The target is a putative restriction endonuclease domain-containing protein from bacteria.

Target sequence: MAIATQPQTLVDSISLAEFLTLPETKPASEYINGKVYQKLMPQGKHSTLQGRLMYLINTRGESNRLGYAFPKLRCTFAGRVIVPDLTIFEWKNIPLDQNGEVQNRIEIPPDWIIEILSPEQSSIRLIEKISFAIKNGAKLGWLIDPIDRKVLVFEGDHLPELKEDDDNLPTLKVFPDLLISVRDLFNLLTF

Starting minibinder sequence: MELEEKRAELEEKMKELSPEEQETMIKIFDFLFDLESGDSDDDDTELAVIEAAIQIYYIFVKR

A model of the two together, with the target as the first chain:
């Protein structure tokens, strides 16, 4: 059995069930259409945006139980395994066990998926990942481009929209007071 | 050839869109093409971006 690292192998494919029996990798691996893809190690801008954006979302989401952002959470749904940079669930959708603790295996799509483009990463694969999540029940997607300082926003009821400069970024409806412009987002990179 | 076939497919989908949707799709296409293009032959880049645009059409327009 071949497990793809970097670069990805196209010679052998495996089933979803077989992939799920494999040990987890670091960085995490994703499963798409018989193929295994290992994610890249994050760089400084990527890590900073992921961490600070997660904090910004969660300070709003916890106090009134609106939603929660999870970093690099494995989500298995509709025959694929993806590991978005951020997975946000509305509070009511967080999968819990009988003790009220989050389940280890997440088998639903995110409500809000955020992907941060790295310099060596193809935007096409990220668009396919986000679009697939929207097709399968996600409500909102962001593709963040830190190089050109733009965000492509995916909502399921119209074409994706490119946001830049002082444009406001849509958030989940459960976060009515989470107001972020593209400028606010990229100011998170400043220390 | 595959690129010409995909161009024609995207062109037909574009005709089904409102003028505002056409402008939006053009902006998306240009953004993706710029992100994916190098300093050499653009045909492979164009094919990839066209395929992504067609996928966007089916997911967000034809749902």
């Amino acid at each position: 059995m071949a497990i793809a690292t970097q670069p990805q192998t196209l010679v052998d494919s495996i089933s979803l069930a077989e992939f799920l029996t494999l040990p987890e990798t670091k960085p995490a691996s994703e499963y798409i259409n018989g193929k295994v893809y290992q994610k890249l190690m994050p760089q400084g801008k990527h890590s900073t945006l992921q961490g600070r954006l997660m904090y910004l979302i969660n300070t709003r989401g916890e106090s009134n139980r609106l939603g929660y952002a999870f970093p690099k959470l494995r989500c298995t749904f509709a025959g694929r395994v993806i590991v978005p940079d951020l997975t946000i669930f509305e509070w009511k959708n967080i999968p819990l066990d009988q003790n009220g603790e989050v389940q280890n295996r997440i088998e639903i799509p995110p409500d809000w998926i955020i992907e941060i483009l790295s310099p060596e990463q193809s935007s096409i694969r990220l668009i396919e990942k986000i679009s697939f999540a929207i097709k399968n029940g996600a409500k909102l997607g962001w593709l963040i481009d830190p190089i050109d300082r733009k965000v492509l926003v995916f909502e399921g009821d119209h074409l994706p929209e490119l946001k830049e400069d002082d444009d406001n970024l849509p958030t989940l409806k459960v976060f009515p007071d989470l107001l972020i412009s593209v400028r606010d987002l990229f100011n998170l990179l400043t220390f | 050839m595959e690129l010409e076939e995909k161009r024609a497919e995207l062109e037909e989908k574009m005709k089904e869109l409102s003028p505002e949707e056409q402008e939006t799709m053009i902006k998306i296409f240009d953004f993706l093409f710029d992100l994916e293009s190098g300093d050499s032959d653009d045909d492979d880049t164009e094919l990839a971006v066209i395929e992504a645009a067609i996928q966007i059409y089916y997911i967000f327009v034809k749902r």

Every structure and binding effect described here is a computed prediction rather than a measurement.

## Design 1: A48G

The starting binder is the first incumbent, the design against which a variant is judged. Its A48, in helix 3, only grazes target I124. Following A48G, the target is predicted to be bound about as well as by the incumbent.

G48 stays at the fringe of I124. The deleted methyl group probably contributes little to the interface, and the incumbent is kept.

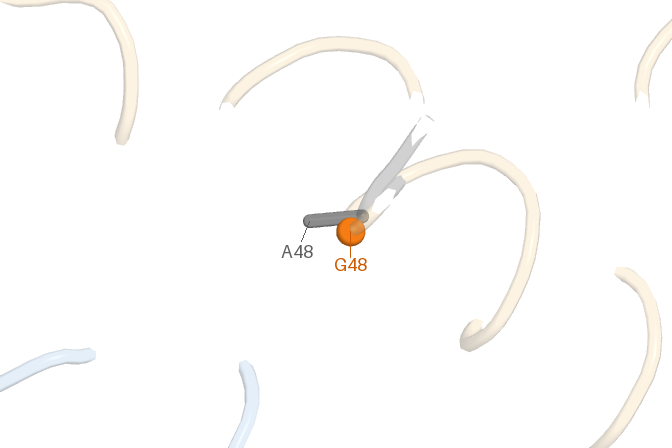
Close-up of A48G in the close-up colours of gray for the old side chain, orange for the new and blue for the target, although here no target residue is near enough to be drawn. These views use one predicted model apiece and draw its polar contacts as dashes; the text follows the consensus of the predictions, so the two can differ.

## Design 2: T24I

Binder T24, in helix 2, rests against L159 in a target loop. If T24I were made, binding would probably be compromised.

The binder docks differently, with I24 against target I124, R125 and E128. A more hydrophobic neighbour for a leucine sounds reasonable, but the modelled isoleucine does not stay beside L159, so the result reflects a whole new arrangement. T24 stays.

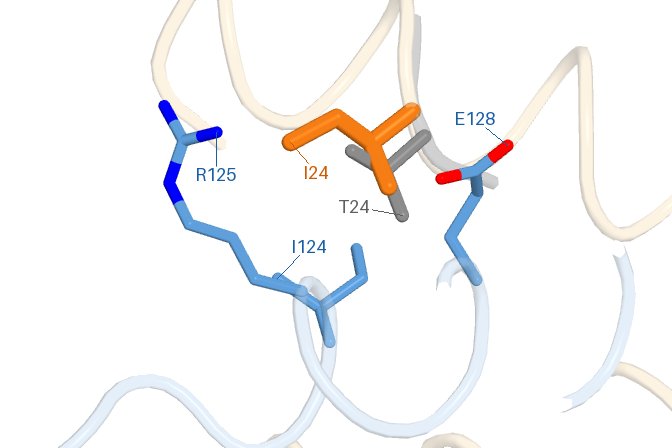
T24I with target I124, R125 and E128, the old binder overlaid on the new pose.

## Design 3: I56F

Binder I56, in helix 3, touches both I127 on a target helix and P160 in the loop. The predicted interaction made by the I56F variant loses a great deal of strength against the incumbent.

No reliable placement of the binder emerges, so there are no new contacts to interpret. A rigid aromatic ring may simply be too large for the space between I127 and P160. The mutation is dropped.

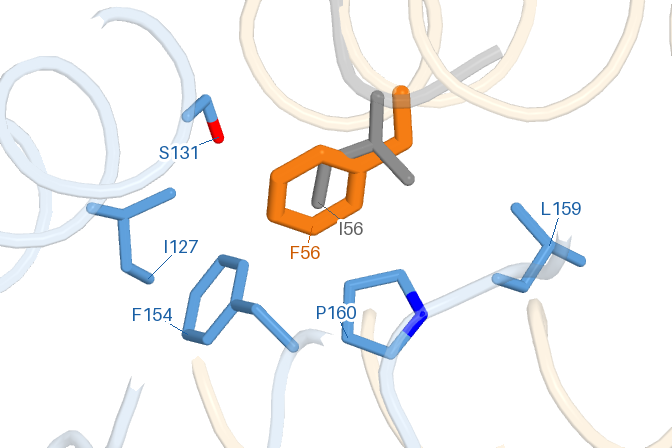
I56F with target I127, S131, F154, L159 and P160.

## Design 4: L32W

Binder L32, in helix 2, makes a hydrophobic contact with target I127. For the L32W variant, the predicted strength of binding shrinks.

W32 lies against target L159 and P160 in an altered pose. The bulky indole probably cannot fit where leucine sits, and the alternative docking does not make up the loss. The incumbent stands.

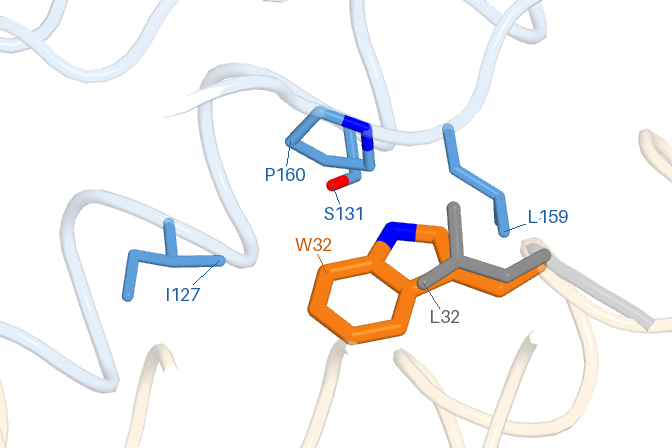
L32W with target I127, S131, L159 and P160, the old binder overlaid on the new pose.

## Design 5: L32F+E36Q

Binder L32 touches target I127, while E36, a turn along helix 2, hydrogen-bonds to target S122 and S123, including the S123 backbone, and leans on I124. With L32F+E36Q in place, predicted binding falls.

The pose changes again: F32 meets target L159 and P160, and Q36 meets L159, away from the serines. Both added bulk and the loss of a carboxylate, a good acceptor for hydroxyl and backbone NH groups, could matter, but this design cannot separate them. Neither mutation is kept.

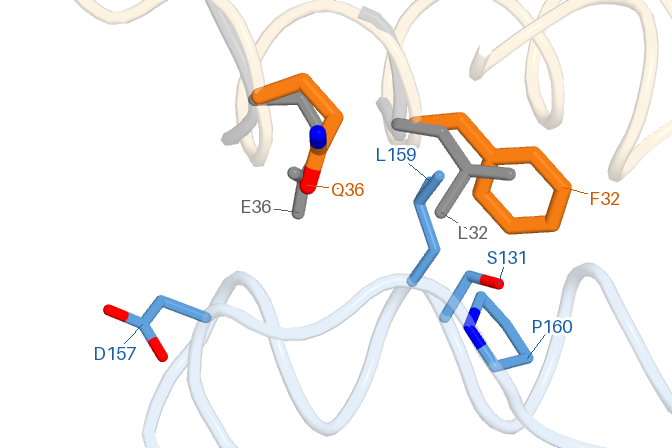
L32F+E36Q with target S131, D157, L159 and P160, the old binder overlaid on the new pose.

## Design 6: L35F

Binder L35, in helix 2, sits against target loop residue L117. The L35F variant is expected to bind the target less tightly than the incumbent.

F35 keeps L117 and reaches target S123. However, binder E36 loses its hydrogen bond and contact with target S122, and binder Q55 parts from target E128. The ring seems to gain its contact at the expense of the neighbouring polar interactions, so L35 is retained.

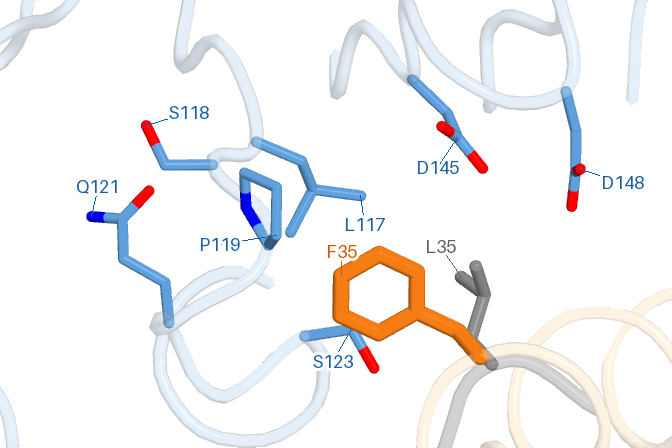
L35F with target L117, S118, P119, Q121, S123, D145 and D148.

## Design 7: L32F

Here binder L32, the partner of target I127, changes on its own. Following L32F, the target is predicted to be bound far worse than by the incumbent.

F32 again lies on target L159 and P160 in a different pose. Phenylalanine alone is therefore enough to move the modelled binder and, like tryptophan, probably fits poorly beside I127. The contacts do not explain why the loss is milder when E36Q accompanies it. L32 stays.

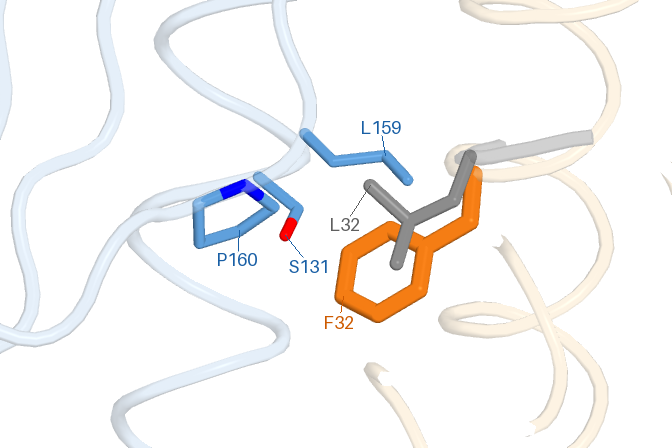
L32F with target S131, L159 and P160, the old binder overlaid on the new pose.

## Design 8: L32K+Q55E

Binder L32 contacts target I127, and Q55, in helix 3, contacts target E128. If L32K+Q55E were made, binding would probably be severely compromised.

The prediction settles on no trustworthy complex. Lysine would bring a charge to a hydrophobic contact, and glutamate would put one acid beside another. Either could be costly, and neither is tested alone. Both are discarded.

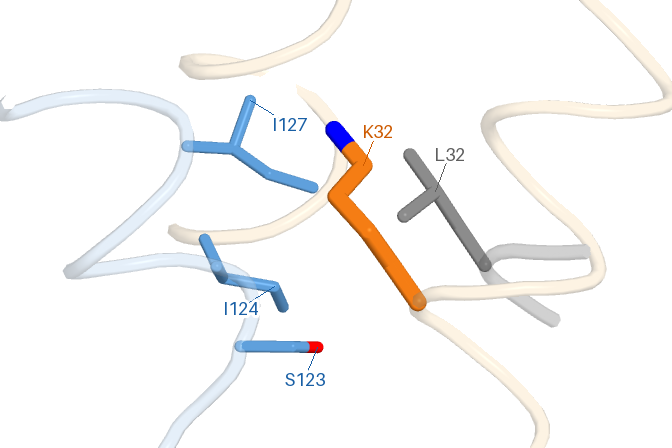
L32K, from the L32K+Q55E design, with target S123, I124 and I127.

## Design 9: D34K+I59Q

Binder D34, in helix 2, lies close to the like-charged target D148. Binder I59, in helix 3, touches S131 and K135 on a target helix. The predicted interaction made by the D34K+I59Q variant gains strength over the incumbent.

K34 forms a salt bridge with D148, turning a likely repulsion into an attraction. Q59 stays against S131 and hydrogen-bonds to its backbone, giving up K135. Elsewhere, binder L35 gains target S123, while binder Q55, I56 and F60 lose target E128, I127 and E155, respectively.

Both new side chains suit their polar partners, but the credit cannot be divided between them. D34K+I59Q becomes the incumbent.

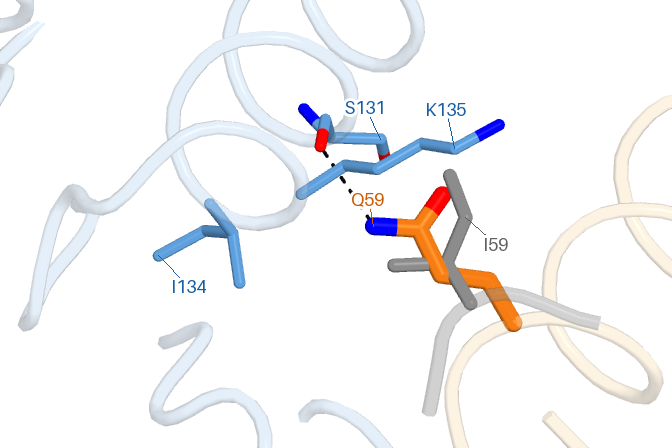
I59Q, from the D34K+I59Q design, with target S131, I134 and K135.

## Design 10: F60W+R63L

Binder F60, in helix 3, nestles among target S131, I134, F154 and the loop residues G156, H158, L159 and P160. The binder's terminal R63 hydrogen-bonds to the G156 backbone. For the F60W+R63L variant, the predicted strength of binding shrinks.

W60 keeps those neighbours and adds hydrogen bonds to the backbone of target E155 and H158, while L63 finds no lasting partner. Losing the arginine's bond may be the cost, or the larger ring may fit less comfortably than its contacts suggest. The pair is not carried forward.

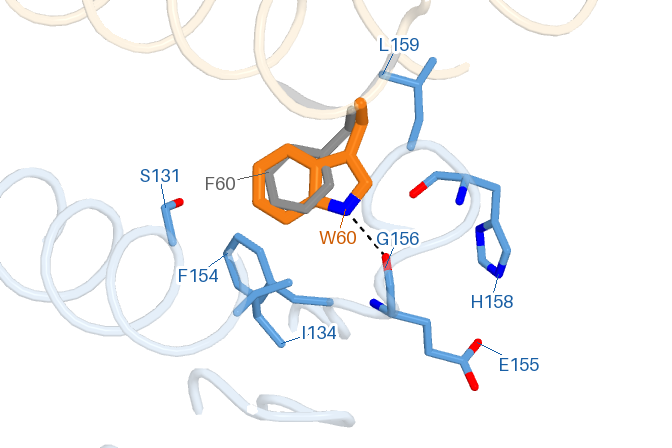
F60W, from the F60W+R63L design, with target S131, I134, F154, E155, G156, H158 and L159.

## Design 11: I28V+Q59L

Binder I28, in helix 2, rests on target P160, and Q59 hydrogen-bonds to the backbone of target S131. With I28V+Q59L in place, predicted binding falls sharply.

The shorter V28 touches target L152 instead of P160. L59 contacts S131 and K135, as the original isoleucine does, but its side chain cannot hydrogen-bond. Losing the proline contact, the hydrogen bond or both could account for the drop. The incumbent keeps I28 and Q59.

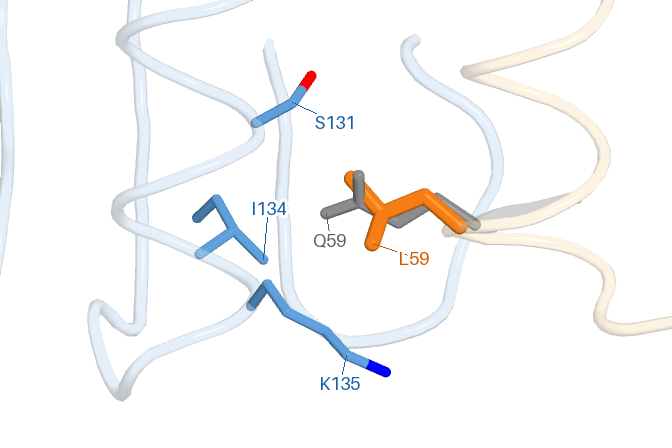
Q59L, from the I28V+Q59L design, with target S131, I134 and K135.

## Design 12: D39L

Binder D39, in helix 2, has no persistent contact with the target. The D39L variant is expected to bind the target more tightly than the incumbent.

L39 lies against target loop residues E120 and S122. Binder L35 trades target S123 for D145, and binder A52 leaves target I124.

Leucine probably helps by covering more surface, since even polar residues offer carbon atoms to lean on. Removing a negative charge near E120 may help too. D39L joins D34K+I59Q in the new incumbent.

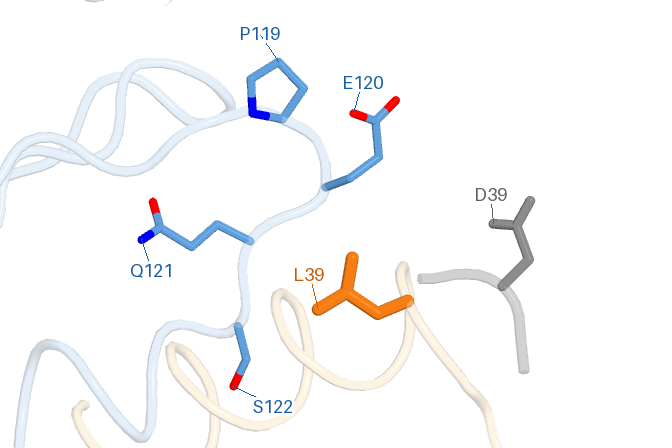
D39L with target P119, E120, Q121 and S122, the old binder overlaid on the new pose.

## Design 13: V49T

Binder V49, in helix 3, just brushes target I124. Following V49T, the target is predicted to be bound worse than by the incumbent.

T49 has no stable target contact, and binder L35 loses target D145. These small changes do not clearly explain the result, though swapping a methyl for a hydroxyl might disturb the binder's own packing. V49 is kept.

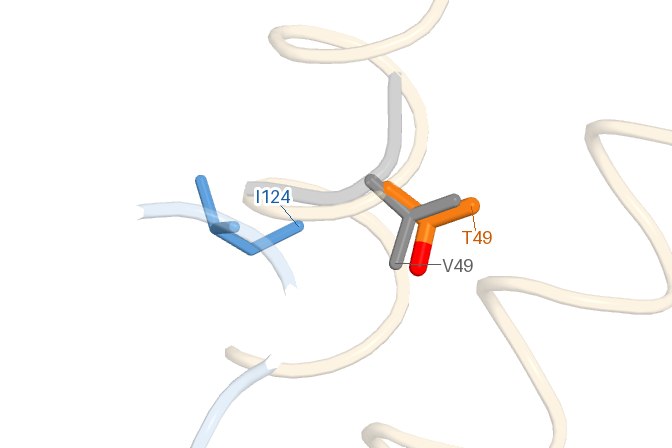
V49T with target I124.

## Design 14: F31W

Binder F31, in helix 2, lies across D145, K150, L152 and L162 on the target's strands. If F31W were made, binding would probably be about unchanged.

W31 keeps these partners, reaches target L143 and hydrogen-bonds to D145. Binder I28, L35 and F60 gain target L152, I147 and D157, respectively, while binder V61 loses target L159. This surface seems to have room for either ring, but added contacts need not mean added affinity. The incumbent keeps F31.

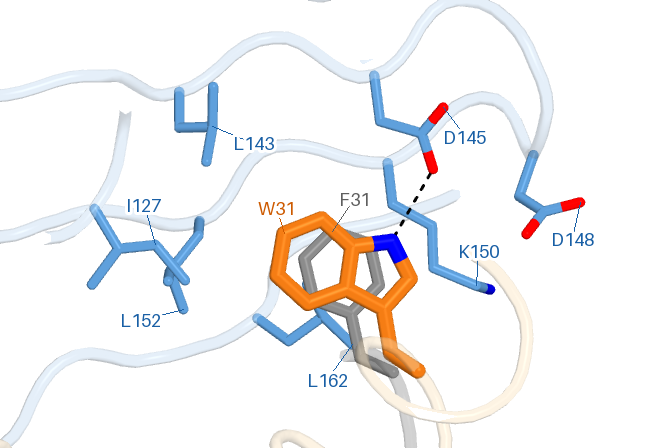
F31W with target I127, L143, D145, D148, K150, L152 and L162.

## Design 15: I28M+L35M

Binder I28 touches target P160, and L35 touches target L117 and D145. The predicted interaction made by the I28M+L35M variant loses strength against the incumbent.

Both methionines keep the old partners, and M28 adds target L152. Binder T24 gains target E161, and F60 and R63 gain D157, but the binder's F31 loses L152 and its F60 loses S131. Flexible methionines may cost more to hold in place, or M28 may crowd F31. Their separate effects are unknown, and neither is kept.

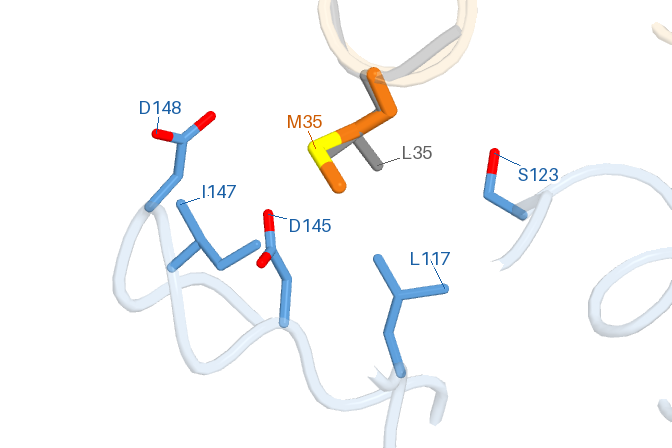
L35M, from the I28M+L35M design, with target L117, S123, D145, I147 and D148.

## The final design

The best design overall is design 12, which carries D34K+D39L+I59Q. It has a confidently modelled interface and is predicted to bind far better than the starting binder.

Final sequence: MELEEKRAELEEKMKELSPEEQETMIKIFDFLFKLESGLSDDDDTELAVIEAAIQIYYQFVKR

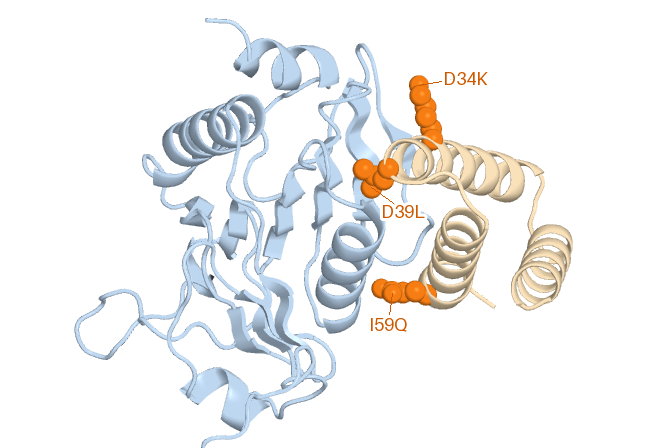
The whole final complex, with the target in pale blue, the binder in pale orange and the side chains that differ from the start as orange spheres.

## What this target wants

The predictions favor a hydrophobic centre presented by binder helices 2 and 3. Binder F31 covers the target's strands, where tryptophan does about as well, and F60 sits between target I134, F154 and the loop bearing L159. Aliphatic residues fill in around them: binder L32 on target I127, L35 on L117, and I28 and I56 on P160. Binder E21, T24, M25 and V61 surround target L159.

Around that centre, the predictions favor an acceptor such as binder E36 for target S122 and S123, and leucine at binder position 39 beside target E120 and S122. They also favor, as a pair, lysine at 34 opposite target D148 and glutamine at 59 for the target S131 backbone.

They disfavor aromatic rings at binder positions 32, 35 and 56, isoleucine at 24 and threonine at 49. Evidence from paired mutations also suggests caution about changing I28, placing a charge at 32 or putting an acid opposite target E128.